Side-chain swaps in a nanobody against a BON domain-containing protein

The starting design was a nanobody modelled against a BON domain-containing protein from Actinomycetes, sitting on a mostly helical, largely hydrophobic patch. Every structure and binding outcome described here was computed, not measured.

Target sequence: MRAGTFELVVSTVLSPALVAAFDGFTVSRIDSGRTYLVGWVDDQARLNGLLELMADLTIELVSVNRIPDVSMSD

Starting nanobody: QVQLQESGGGLVQPGGSLRLSCAASGFTLSTGIASWVRQAPGEGREWVSSIFFRIDKAYYADSVKGRFTIARDNVKNTLYLLMDSLKSDDTAVYYCAKSEDFGLGVDDYDYWGQGTQVTVSS

Predicted structure:
């Protein structure tokens, strides 16, 4: 897996303590009882670790999406 | 009966250190989450640090990262906050809080101590 920026969407409003557990991620928005987290993922092992973290903390995952790299112009 | 009792606060100079203690009774520090939360005069509560007991991991607010350390002593059933490199912005009442549920906002813990005052003055 190539490194990239990912969005994680979870089905609850995360407390500050829970947001801090997602090292390298920041909240991009909270909408309709969901928290949208955006951060850099170096490799598959890191992504697997995030999934395991969510399971350990009983956080329900809604979606995982890679955010495409975008050229500013032509 | 579950009780939390903070101690160790006081007056320190900037750059100083303190160790806060939170003695727990009526339960053991083995499940759920325990946290330090602070409140400066006229301000809302600010989350400082937490330990998630089942995964044995600690997390910190950005404002204290690298300066504060949360720790526990299972024999004494006590939670600690080791505070180094204290700044005037750290002046607040520090509360110990406990919950069995992880998805809580800063005000929603099941049990709270009465708080201990930390004052950092130049």

Residues are numbered sequentially along each chain, not by an antibody scheme. The nanobody's framework residue Trp47 lay against target Pro16, Ala17 and Ala20. From its CDR2 loop, Phe52 met target Ala17, Leu18 and Leu57, Ile55 met Asp56 and Leu57, and Tyr59 covered Ala20 and Ala21. From CDR3, Phe102 leaned on target Leu18 and Leu57, while the backbone of Leu104 hydrogen-bonded to target Ser15.

The first mutant, F102L/G103N in CDR3, scored far above the start and became the incumbent, the design on which further swaps were made. Leu102 kept target Leu57 but gave up Leu18. Where Gly103 had only grazed target Val13 and Leu18, Asn103 hydrogen-bonded to Thr12, Ser15 and the backbone of Val13 and Ser15, and nestled against Leu14 and Leu18. The nanobody's Leu104 lost its bond to Ser15. An amide suits the exposed polar groups of a loop, though the credit cannot be divided between the two swaps.

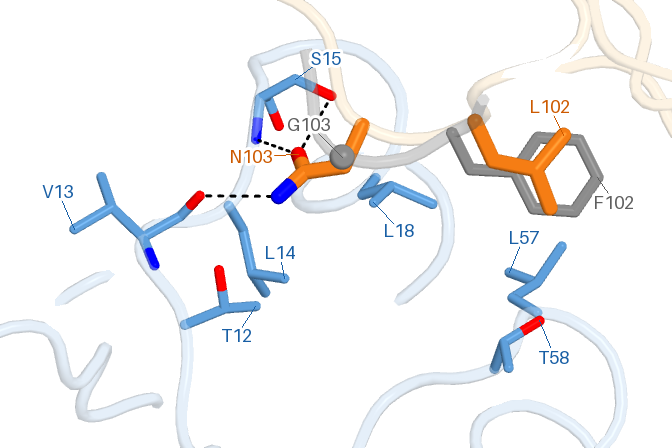
F102L/G103N beside target residues Thr12 to Ser15, Leu18 and Leu57, with old side chains gray, new ones orange and the target's residues blue. These views use one predicted model apiece and draw its polar contacts as dashes; some don't hold up in repeat predictions, and the text doesn't count them.

Y59W in CDR2 was predicted to diminish binding greatly. Tryptophan kept target Ala20 and Ala21 and added a hydrogen bond to the Ala17 backbone, but the nanobody shifted, perhaps to accommodate the larger ring. Its Trp47 left Pro16, its Phe52 traded Ala17 and Leu18 for Asp56, and its Lys57 reached Ala21 and Leu53.

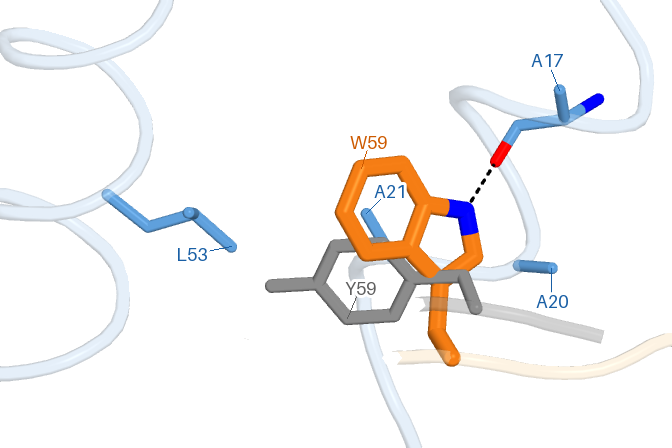
Y59W with target Ala17, Ala20, Ala21 and Leu53.

S50G/L104Y, pairing a CDR2 swap with one in CDR3, scored far below the incumbent. Glycine gave up serine's faint contact with target Ala17. Leu104 had only brushed target Ser15, whereas Tyr104 rested on Thr12, which lost its hydrogen bond to the nanobody's Asn103. Either swap could have been responsible.

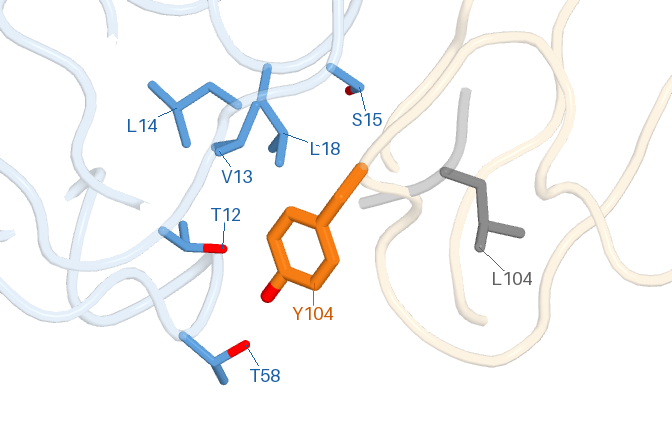
L104Y near the target loop from Thr12 to Ser15.

With L102Y, the design scored below the incumbent. Tyrosine kept target Leu57 and added Leu18, but the nanobody's Arg54 no longer lay against target Asp56. Reaching more of the hydrophobic patch was apparently not enough.

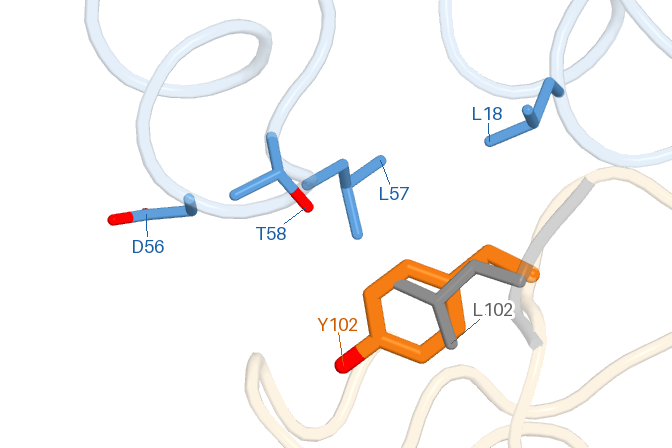
L102Y with target Leu18, Asp56, Leu57 and Thr58.

R54H/N103P was predicted to diminish binding severely. In the incumbent, CDR2's Arg54 made a salt bridge with target Asp56 and hydrogen-bonded to its backbone, while Asn103 held the target loop. The mutant could not be placed reliably, so its contacts are unknown. Histidine is shorter than arginine and mostly neutral, and proline cannot donate hydrogen bonds, so either might have removed an anchor.

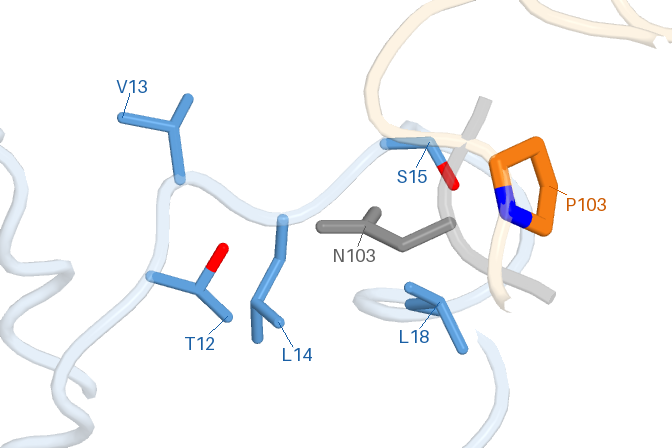
N103P with target Thr12 to Ser15 and Leu18.

The pair Y59F/L102Y scored far below the incumbent. Phe59 covered target Ala20 and Ala21 as tyrosine had, and Tyr102 again added Leu18 to Leu57. The drop exceeded that of L102Y alone, suggesting a cost to removing the hydroxyl at 59, though no contact explained it.

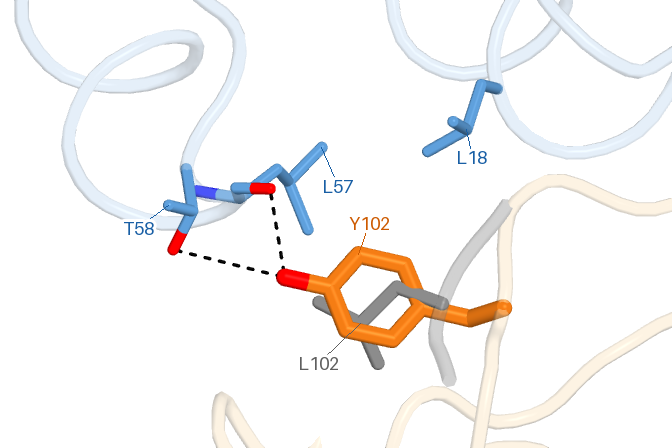
L102Y with target Leu18, Leu57 and Thr58.

Next came S50D/L102I, which scored far below the incumbent. Ser50 had skimmed target Ala17 and Leu102 had rested on Leu57, but the mutant yielded no trustworthy arrangement to compare. A charge beside a nonpolar surface may be costly, as may isoleucine's branching near the backbone, but neither swap was tried alone.

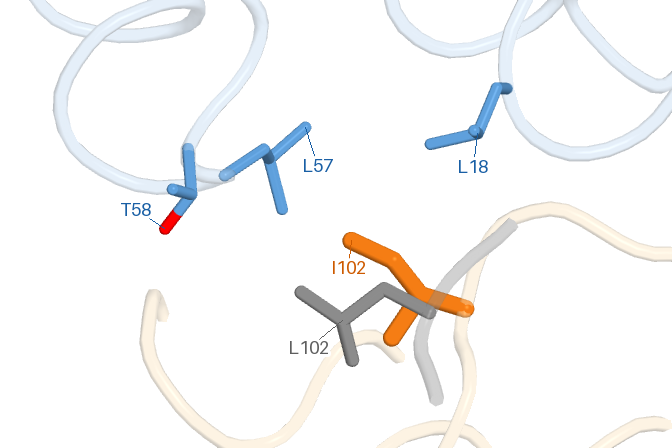
L102I with target Leu18, Leu57 and Thr58.

F52Y, adding one hydroxyl in CDR2, was predicted to diminish binding sharply. Both rings touched target Ala17, Leu18 and Leu57, so the contacts gave no explanation. Plausibly, a polar group was unwelcome among three nonpolar side chains.

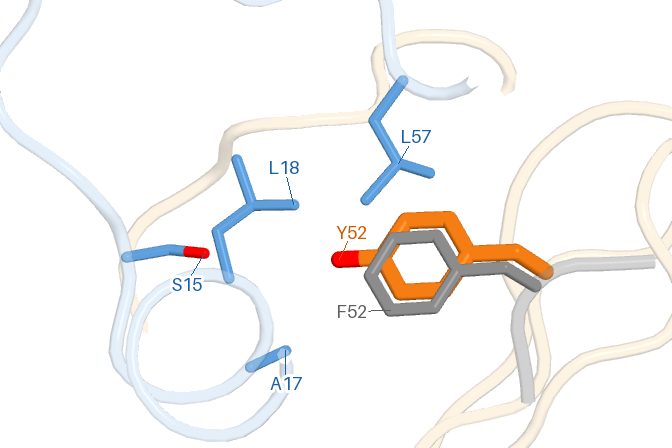
F52Y with target Ser15, Ala17, Leu18 and Leu57.

Y59I scored far below the incumbent. Isoleucine kept target Ala20 and Ala21 and added Ala17, and the nanobody's Lys57 gained Ala21 and Leu53. The only loss was the bond from Asn103 to target Thr12, which does not readily account for so large a fall.

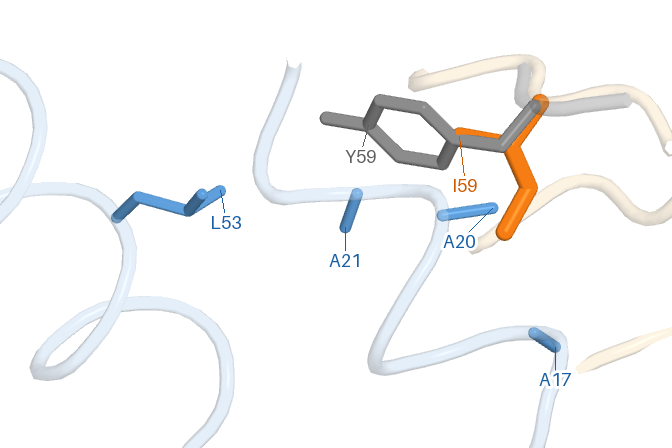
Y59I with target Ala17, Ala20, Ala21 and Leu53.

On its own, L104Y was predicted to diminish binding greatly. Leucine's light touch on target Ser15 gave way to a ring with no stable partner. This swap could therefore do heavy damage without S50G, perhaps because bulk here disturbs how CDR3 sits.

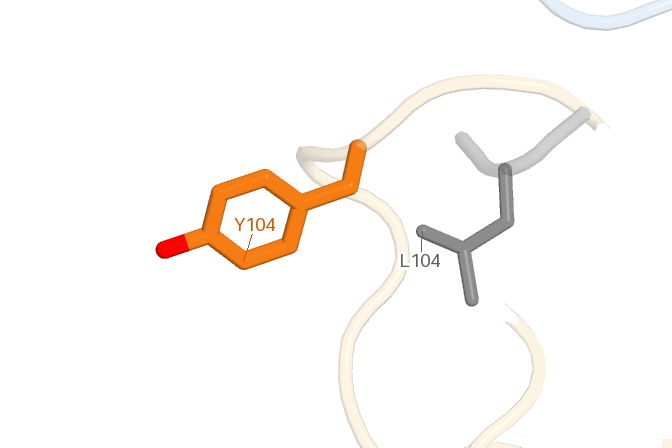
L104Y, with the old binder laid onto the new pose and no target residue near enough to draw.

The N103R mutant scored below the incumbent. Arginine merely leaned on target Thr12, forfeiting all of asparagine's hydrogen bonds and its contact with Leu14 and Leu18. The short amide seemed to match this loop better than a long, charged chain.

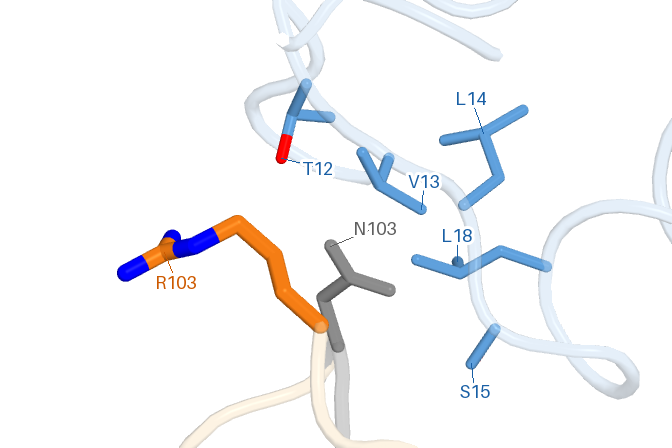
N103R with target Thr12 to Ser15 and Leu18.

L104A was predicted to boost binding, and it joined F102L/G103N in the incumbent. Like leucine, alanine only grazed target Ser15, and the nanobody's Asn103 lost its bond to Thr12, which was evidently dispensable. No new contact explained the gain, but together with L104Y it suggested that a small side chain lets CDR3 settle more easily.

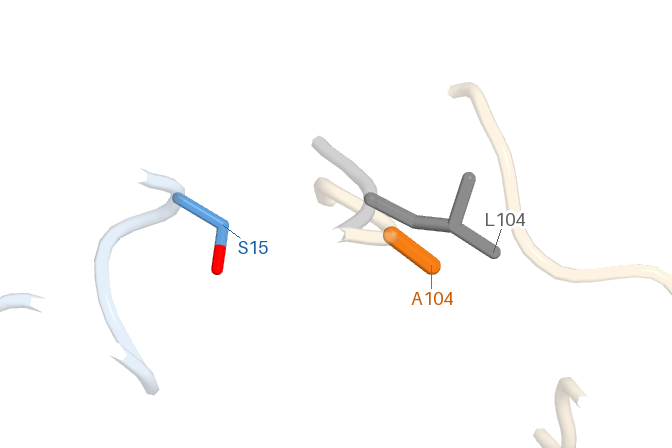
L104A beside target Ser15.

On that background, Y59V scored above the incumbent and was carried forward. Valine added target Ala17 to the Ala20 and Ala21 that tyrosine had covered. The nanobody's Lys57 gained Ala21, Leu53 and a salt bridge with target Asp23. A compact side chain may fit this alanine-rich helix face while leaving room for the lysine. Yet isoleucine had made similar contacts and fared badly. It did not bring the salt bridge, but it was also tested alongside Leu104, so the cause of the difference remains uncertain.

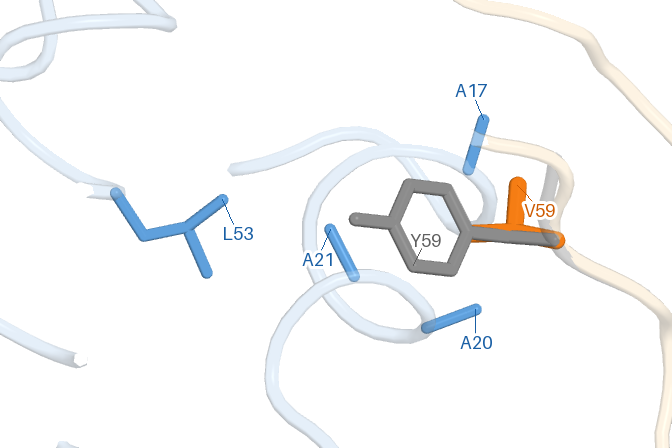
Y59V with target Ala17, Ala20, Ala21 and Leu53.

E100D in CDR3 scored about level with the incumbent and was not kept. Neither acid made lasting contact with the target, consistent with the shortening having little effect.

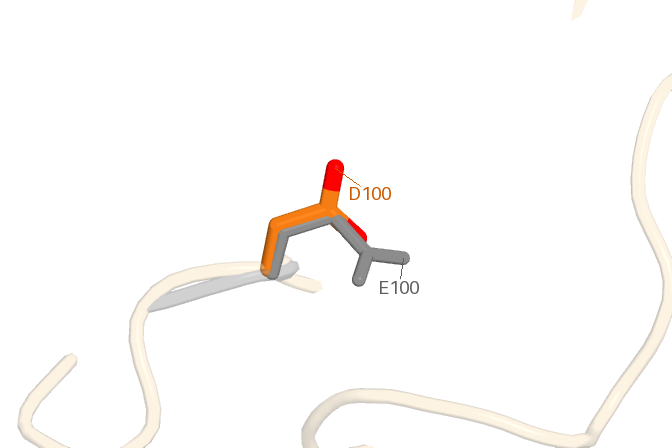
E100D, with no target residue near enough to draw.

S50Y was predicted to diminish binding. Tyrosine pressed on target Ala17, which serine had only skimmed. The nanobody's Phe52 gained Ala21, and its Leu102 gained Leu18 and a backbone hydrogen bond to Ser15. However, Trp47 lost target Pro16 and Ala17, and Lys57 lost its salt bridge, suggesting that the ring displaced more valuable contacts than it supplied.

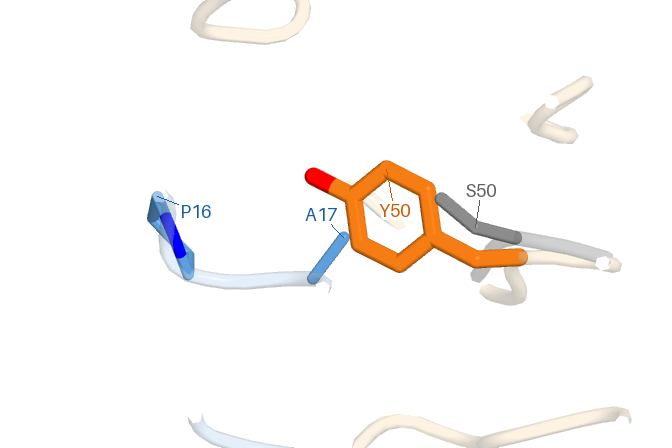
S50Y with target Pro16 and Ala17.

The swap F52M scored below the incumbent. Methionine held target Ala17 and Leu18 but not Leu57, and the nanobody's Arg54 stopped resting against Asp56. A flexible chain apparently spanned the patch less well than a flat, nonpolar ring.

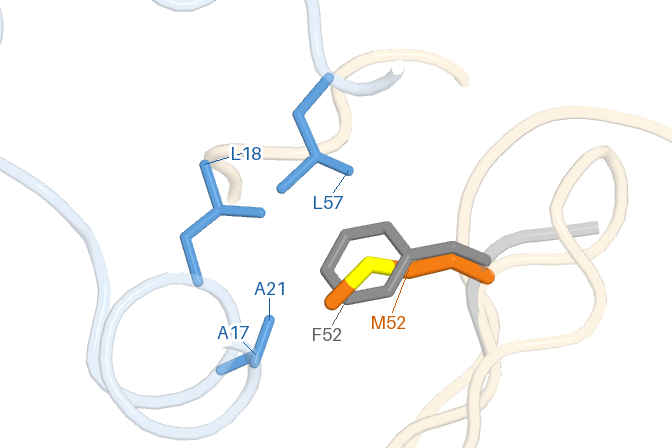
F52M with target Ala17, Leu18, Ala21 and Leu57.

V59Y/L102Y was predicted to diminish binding. Restoring Tyr59 gave up target Ala17, and the nanobody's Lys57 lost Ala21, Leu53 and the Asp23 salt bridge. Tyr102 touched only Leu57, as leucine had. The result agreed with the earlier single swaps at both positions.

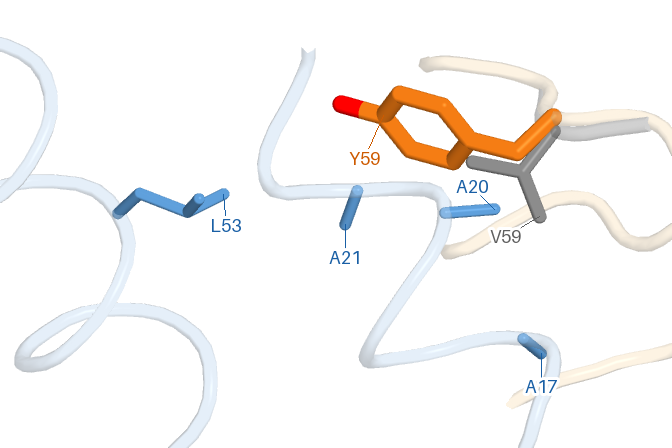
V59Y with target Ala17, Ala20, Ala21 and Leu53.

The best design overall was Y59V/F102L/G103N/L104A, which scored far above the start and had a confidently predicted interface.

Final nanobody: QVQLQESGGGLVQPGGSLRLSCAASGFTLSTGIASWVRQAPGEGREWVSSIFFRIDKAVYADSVKGRFTIARDNVKNTLYLLMDSLKSDDTAVYYCAKSEDLNAGVDDYDYWGQGTQVTVSS

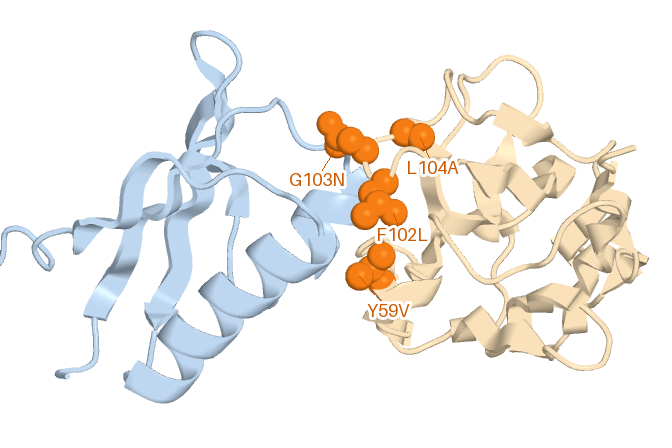
The final complex, with the target pale blue, the nanobody pale orange and side chains that differ from the start as orange spheres.

For this target, the predictions favor a nonpolar centre with polar anchors around it. On the nanobody, Trp47 and a compact Val59 cover the helix face from target Pro16 to Ala21, while Phe52, Ile55 and Leu102 gather around target Leu57. A short amide at 103 hydrogen-bonds to the target loop at Val13 and Ser15, and the basic Arg54 and Lys57 meet target Asp56 and Asp23, respectively.

The predictions also favor small side chains at nanobody positions 50 and 104, namely serine and alanine. They count against tyrosine at 50, 52, 102 or 104, methionine at 52, arginine at 103, and aromatic rings or isoleucine at 59. Several of those added contacts and still scored lower, so a swap is best judged by its effect on the whole modelled interface.